# Nanobody variants against an ABM domain-containing protein from Erysipelotrichales

Target sequence: MYIVLVKNKVNQSKKTEYMRDSQLFAEEMKEVAGCKDTYVLTSADYEDVIVNVEVWESKYVYEQYDGHVFLKYKEKLKSNFISNTIETYTL

Starting nanobody, numbered sequentially along the chain: DVQLVESGGGSVQAGGSLRLSCAASGKAASSYIMGWFRQAPGKEREGVAAGNRYSGSTYYADSVKGRFTVSLDNAENTVYLQMNSLKPEDTALYYCAASDHLYSFWDPRNENIYWGQGTQVTVSS

The two are predicted to dock like this:
């Protein structure tokens, strides 16, 4: 399994809106072939950090994904965050 | 040891064409998403076009669809941008970019993007 974490630093004033849009994005991602599960996490240590987690069957399947759900939501999500980084793990 | 080297920028009149190229080396050469951003004076850097080296999928900003074509030469680790029907509003510094993730490619605030130095495109009326 291939796990993708998108760590987002968000504007505090936009956090509620960002959480709502992230949950809608994550729910729709569960319908993408090869995406096994998703989570939206709030950081226990930092008020302005939200993490989108995607669990994929494999790195290959993730790399073949055409991004159609992401492209649908990207403008809403990016209007409300400051920066992000991506980390990946294998299970 | 990340390296992206752009070429092909220049000046043309409106309606003209230019072809940009960008060769990747080091870690950027193994990135599966390659493409182009641009930044006009006083504006934020924006995504223009990208290609997925594995799936062959291509992506375009709405403002350039039908005029610009991104293509990839995987053997040479090179991405191209064919720019046709150029308009004055296409004037910008064009950056080659590479990433291991589609999610980073449309937002220049992502920390995982490898950047080239940029090549100037100027389109005069």
């Amino acid at each position: 399994m291939y796990i993708v974490l998108v760590k987002n630093k968000v504007n505090q004033s936009k956090k509620t809106e960002y959480m709502r849009d992230s949950q809608l994005f994550a729910e729709e991602m569960k319908e993408v072939a090869g995406c096994k599960d998703t989570y939206v996490l709030t950081s226990a240590d930092y008020e302005d950090v939200i993490v989108n987690v995607e669990v994929w069957e494999s790195k290959y399947v993730y790399e073949q994904y055409d991004g159609h759900v992401f492209l649908k939501y990207k403008e809403k999500l990016k209007s409300n965050f400051i920066s992000n980084t991506i980390e990946t793990y294998t299970l | 040891d990340v390296q992206l080297v752009e070429s092909g920028g220049g000046s043309v009149q409106a309606g003209g064409s230019l072809r940009l190229s960008c060769a990747a080396s080091g870690k950027a050469a193994s990135s599966y998403i390659m493409g182009w951003f641009r930044q006009a004076p006083g504006k934020e850097r924006e995504g223009v076009a990208a290609g997925n080296r594995y799936s062959g999928s291509t992506y375009y900003a709405d403002s350039v669809k039908g005029r610009f074509t991104v293509s990839l030469d995987n053997a040479e680790n090179t991405v191209y941008l064919q720019m046709n029907s150029l308009k004055p509003e296409d004037t910008a510094l064009y950056y080659c970019a590479a990433s291991d993730h589609l999610y980073s490619f449309w937002d220049p605030r992502n920390e995982n993007i490898y950047w080239g130095q940029g090549t100037q495109v100027t389109v005069s009326s």

All structures and outcomes here are computational predictions of the interface, and none has been tested experimentally.

## 1. Tyr103Arg, Arg109Lys and Glu111Phe

With Tyr103Arg, Arg109Lys and Glu111Phe in CDR3, the variant is expected to bind much more weakly than the template (the best design so far, here the starting nanobody). Tyr103 originally hydrogen-bonds to target Glu54 and lies against target Tyr62, Tyr65 and Phe70. Arg109 bonds to the target backbone at Lys78 and Phe81, while Glu111 pairs backbones with target Asn84. The variant cannot be placed reliably, and no single edit can be blamed.

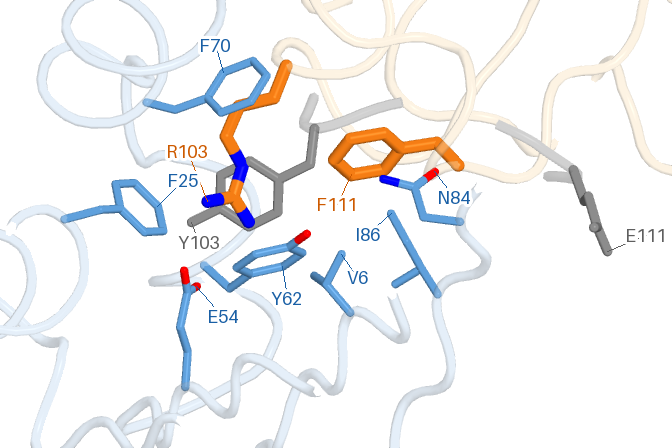
Tyr103Arg and Glu111Phe overlaid on the template pose, with old side chains gray, new ones orange and target residues, including Glu54, Phe70 and Asn84, blue. Dashes in these pictures mark polar contacts in a single prediction; the text follows the consensus of the predictions, so the two can differ.

## 2. His101Asn

His101Asn is expected to give a much weaker binder. This CDR3 histidine hydrogen-bonds to target Tyr62 and touches target Ile86. Asparagine is also polar but may be too small to do both, and the binding mode becomes uncertain.

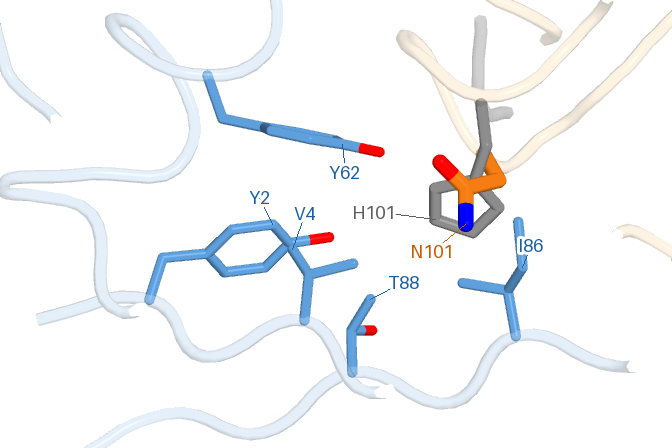
His101Asn overlaid on the template pose near target Tyr62 and Ile86.

## 3. His101Phe

A much weaker binder is also expected from His101Phe, which has no dependable pose. Phenylalanine retains a ring but cannot hydrogen-bond to target Tyr62. Both replacements together suggest that this site needs histidine's combination of shape and polarity.

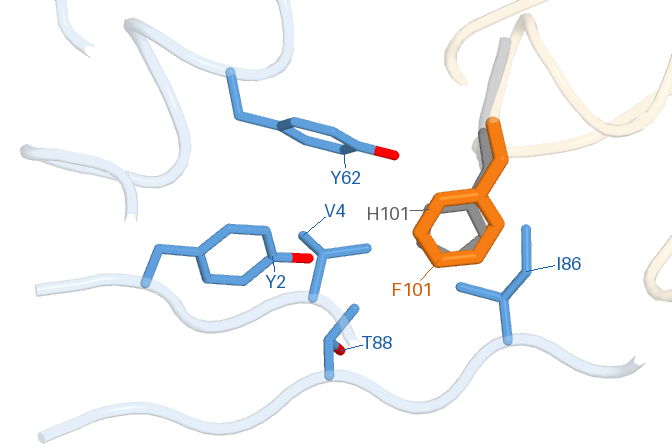
His101Phe overlaid on the template pose beside target Tyr62, Ile86 and Thr88.

## 4. Ser55Phe

Ser55Phe, in CDR2, is expected to weaken binding. Serine rests against target Gln64, and a bulky ring may fit poorly beside this polar helix residue, although the model is too uncertain to show new contacts.

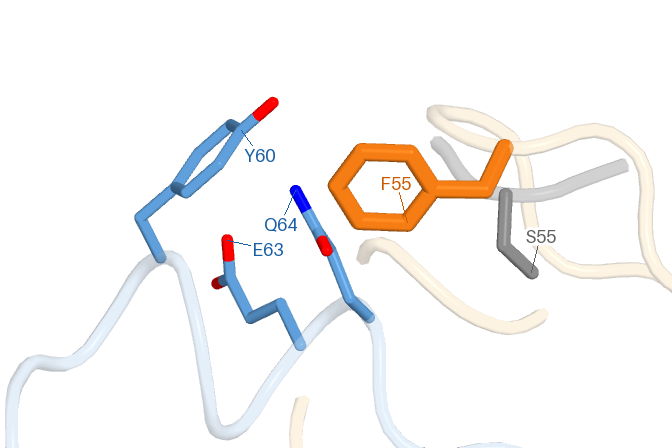
Ser55Phe with target Tyr60, Glu63 and Gln64.

## 5. Asn52Asp

The Asn52Asp variant is expected to be a weaker binder, and its position is unresolved. In CDR2, Asn52 hydrogen-bonds to the backbone of target Glu63. Aspartate gives up the amide donor and brings negative charge toward a glutamate, either of which could be unfavorable.

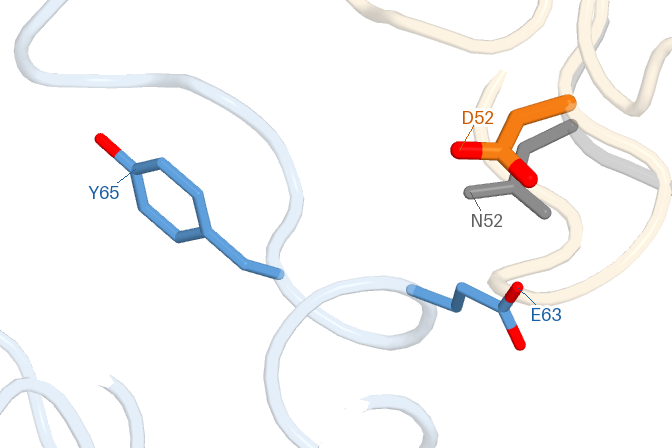
Asn52Asp near target Glu63 and Tyr65.

## 6. Asp107Lys

With Asp107Lys, expected binding is much weaker. This CDR3 aspartate sits against target Lys78 and Phe81. No trustworthy pose emerges, plausibly because the reversed charge is repelled by the target's lysine.

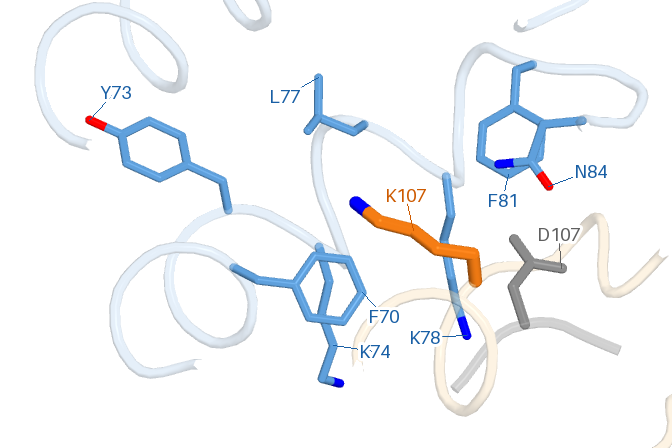
Asp107Lys overlaid on the template pose near target Lys74, Lys78 and Phe81.

## 7. Tyr54Trp, Ser55Gly and Leu102Val

Combining Tyr54Trp and Ser55Gly in CDR2 with Leu102Val in CDR3 is expected to make a much weaker binder. The original residues touch target Glu63, Gln64 and Gly67, respectively. One side chain grows and two shrink, but without a settled pose their effects cannot be separated.

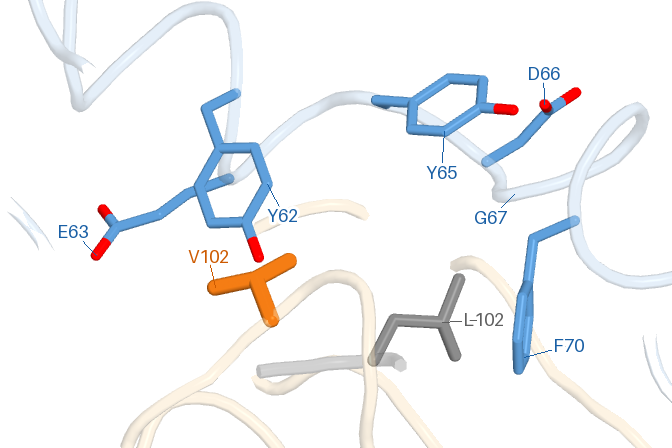
Leu102Val overlaid on the template pose near target Asp66, Gly67 and Phe70.

## 8. Asn110Ser

Asn110Ser is expected to give a stronger binder and becomes the template. The smaller CDR3 residue preserves the hydrogen bond to Asn84 on a target strand. Binder Leu102 gains contact with target Phe70, and binder Arg109 with target Ile82, suggesting that serine lets the loop settle more closely.

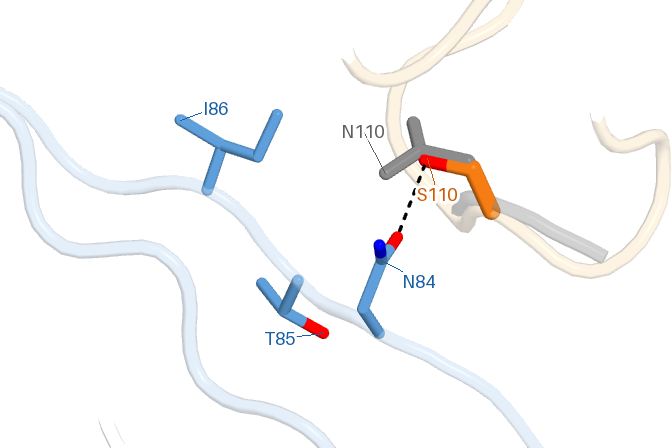
Asn110Ser beside target Asn84, Thr85 and Ile86.

## 9. Ser55Tyr

Adding Ser55Tyr is expected to yield a weaker binder. Tyrosine reaches beyond target Gln64 to Tyr60 and Glu63, and binder Trp106 gains target Phe70 and Leu71. However, binder Tyr54 leaves target Glu63, while binder Tyr59 loses both its hydrogen bond to the target Asp66 backbone and its contact with Leu71. As with phenylalanine, bulk here may displace CDR2.

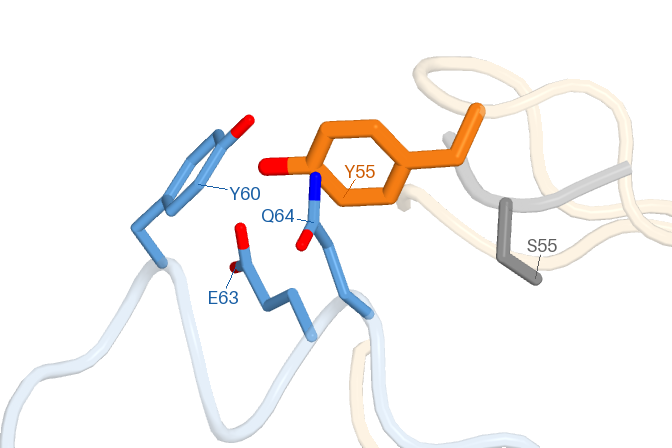
Ser55Tyr with target Tyr60, Glu63 and Gln64.

## 10. Asn52Asp, Ser55Val and Ser110Thr

The variant carrying Asn52Asp, Ser55Val and Ser110Thr is expected to be a much weaker binder, with no clear placement. It adds branched side chains where serines meet target Gln64 and Asn84, and an acid near target Glu63. Asn52Asp was unfavorable alone, but the contributions of the others are unknown.

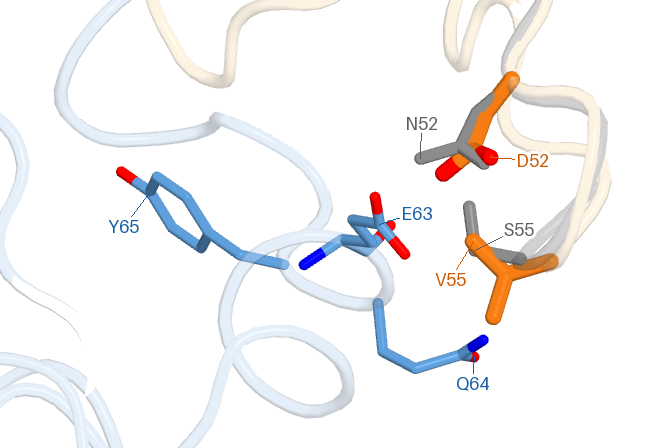
Asn52Asp and Ser55Val overlaid on the template pose near target Glu63, Gln64 and Tyr65.

## 11. Tyr59Phe, His101Trp and Leu102Asn

Together, Tyr59Phe, His101Trp and Leu102Asn are expected to weaken binding greatly. Position 59 in CDR2 loses the hydroxyl that can bond to the target Asp66 backbone, position 101 grows beside target Tyr62, and a polar amide replaces the leucine touching target Gly67 and Phe70. Any of these could explain the poorly defined complex.

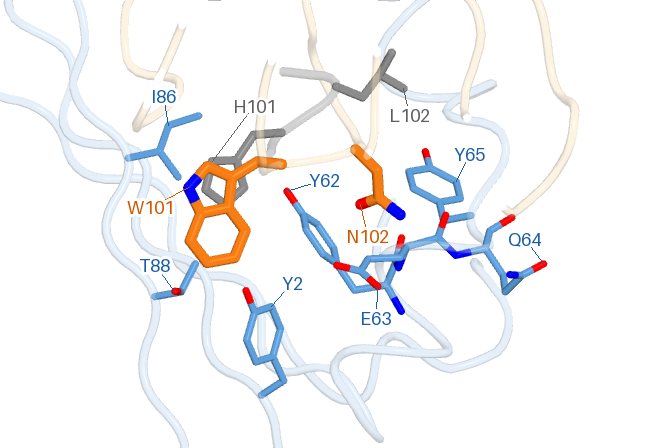
His101Trp and Leu102Asn overlaid on the template pose near target Tyr62, Tyr65 and Ile86.

## 12. Leu102Trp, Tyr103Ile and Ser110Lys

Leu102Trp, Tyr103Ile and Ser110Lys produce what is expected to be a much weaker binder, again without a reliable pose. Isoleucine cannot reproduce tyrosine's hydrogen bond to target Glu54, while tryptophan and lysine may crowd target Gly67 and Asn84, respectively. None of these effects is isolated.

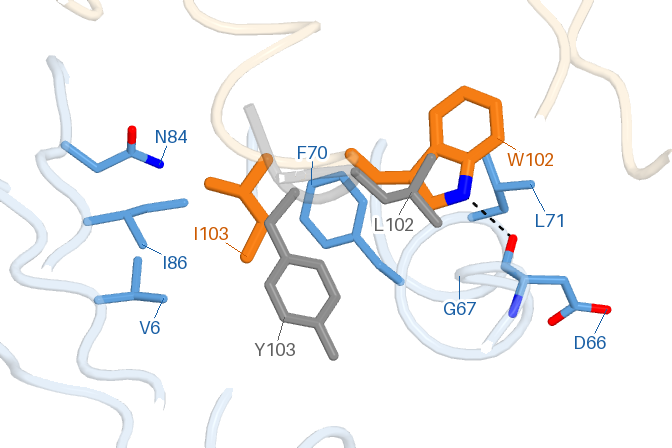
Tyr103Ile and Leu102Trp with target Gly67, Phe70, Leu71 and Ile86.

## 13. Trp106Arg

Expected binding falls sharply with Trp106Arg. The CDR3 tryptophan lies against Lys74 on a target helix, where an indole can cover the lysine's hydrocarbon stem. Arginine would bring like charges together, which may explain why the variant finds no convincing position.

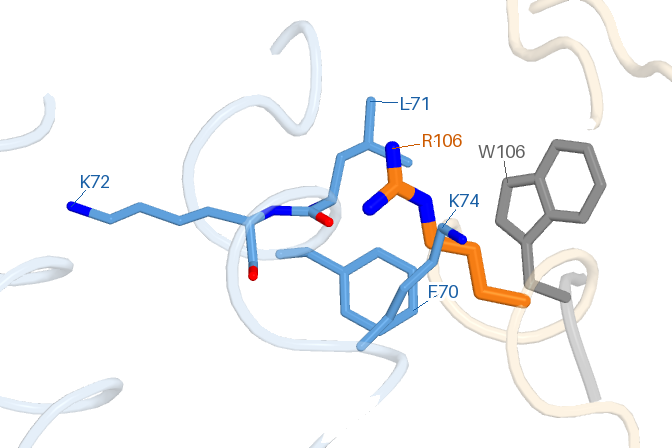
Trp106Arg overlaid on the template pose near target Phe70, Leu71 and Lys74.

## 14. Tyr54Val

Tyr54Val is expected to bind about as well as the template, which is retained. Valine still touches target Glu63, adds target Tyr60 and forms a backbone hydrogen bond to target Gln64. These gains may be offset in CDR3, where His101 loses its bond to target Tyr62 and Leu102 leaves target Gly67 and Phe70.

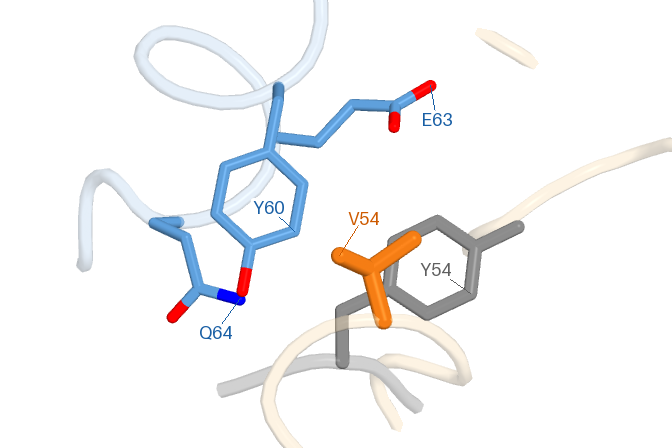
Tyr54Val beside target Tyr60, Glu63 and Gln64.

## 15. Tyr32Phe

In CDR1, Tyr32Phe is expected to make a weaker binder. The ring keeps target Glu63 and adds target Tyr62. Binder Trp106 gains target Phe70 and Leu71, while binder Leu102 loses Phe70. These shifts do not clearly explain the outcome, although a polar group may be preferable beside the glutamate.

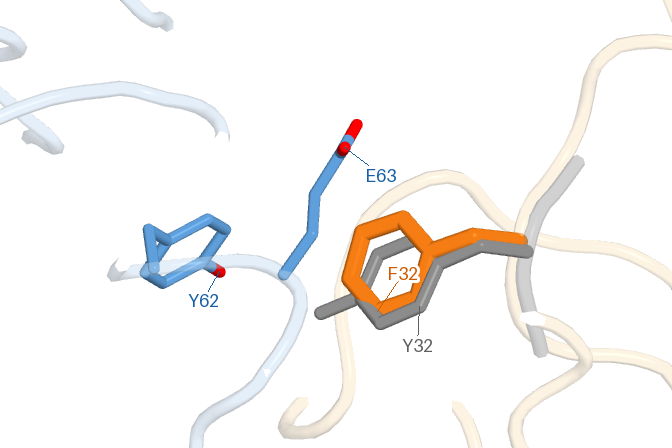
Tyr32Phe next to target Tyr62 and Glu63.

## 16. Tyr54Arg

A stronger binder is expected from Tyr54Arg, which is carried forward alongside Ser110. Arginine keeps the contact with target Glu63 and adds a salt bridge to it, while its backbone bonds to target Gln64. Binder Leu102 loses target Gly67 and Phe70. Valine made the same backbone bond without a net gain, so the complementary charge probably helps.

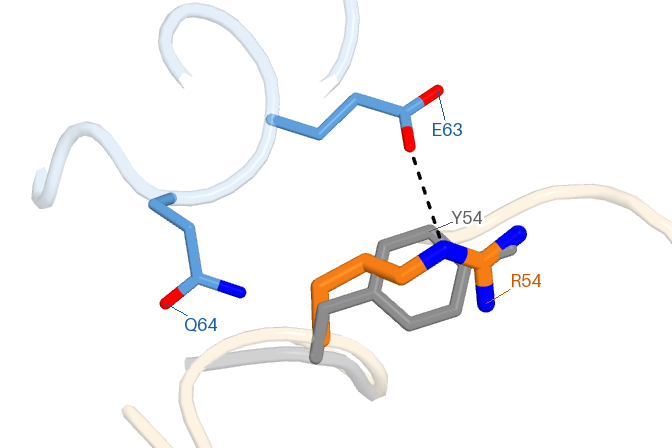
Tyr54Arg with target Glu63 and Gln64.

## 17. Tyr32Asn, Phe105Leu and Pro108Gly

With Tyr32Asn, Phe105Leu and Pro108Gly, the variant is expected to be a stronger binder and becomes the template. Asn32 still touches target Glu63. Positions 105 and 108 have no persistent target contact before or after, but may alter the shape of CDR3. In that loop, His101 now leans on target Tyr62, Leu102 regains target Phe70, and Tyr103 leaves target Tyr65 while forming a backbone hydrogen bond to target Asn84. Target Glu63 loses its backbone bond with binder Asn52 and its salt bridge with binder Arg54. The gain cannot be assigned to any one edit.

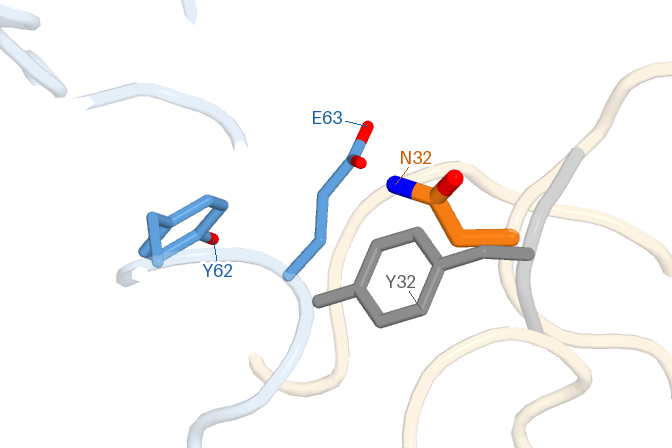
Tyr32Asn beside target Tyr62 and Glu63.

## What the predictions favor

The best design carries Tyr32Asn, Tyr54Arg, Phe105Leu, Pro108Gly and Asn110Ser. It has a confidently modelled interface and is expected to be a much stronger binder than the starting nanobody.

Final sequence: DVQLVESGGGSVQAGGSLRLSCAASGKAASSNIMGWFRQAPGKEREGVAAGNRRSGSTYYADSVKGRFTVSLDNAENTVYLQMNSLKPEDTALYYCAASDHLYSLWDGRSENIYWGQGTQVTVSS

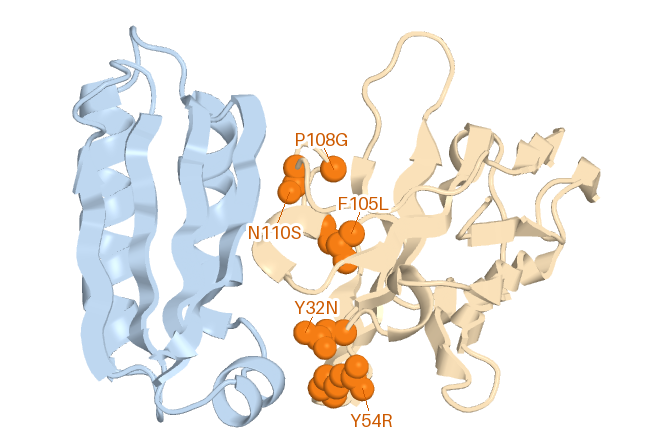
The final complex, with the target pale blue, the binder pale orange and side chains that differ from the start shown as orange spheres.

CDR3 carries most of the modelled interface. The predictions favor histidine at 101 against target Tyr62 and Ile86, tryptophan at 106 against target Phe70, Leu71 and Lys74, and aspartate at 107 beside target Lys78. Tyr103 sits among target Val6, Phe25 and Phe70 while bonding to target Glu54, although it is never varied alone. Binder residues 109 to 112 hydrogen-bond along the target from Lys78 to Ile86, with a small polar serine preferred at 110.

Near target Glu63 and Gln64, the predictions favor arginine at binder position 54, even though its salt bridge does not persist, a small serine at 55, and asparagine over aspartate at 52. Binder Tyr59 supplies a hydrogen bond to the target Asp66 backbone. They disfavor aromatic bulk at 55, phenylalanine at 32, the tested replacements of His101, and positive charge at 106 or 107, which face the target's lysines.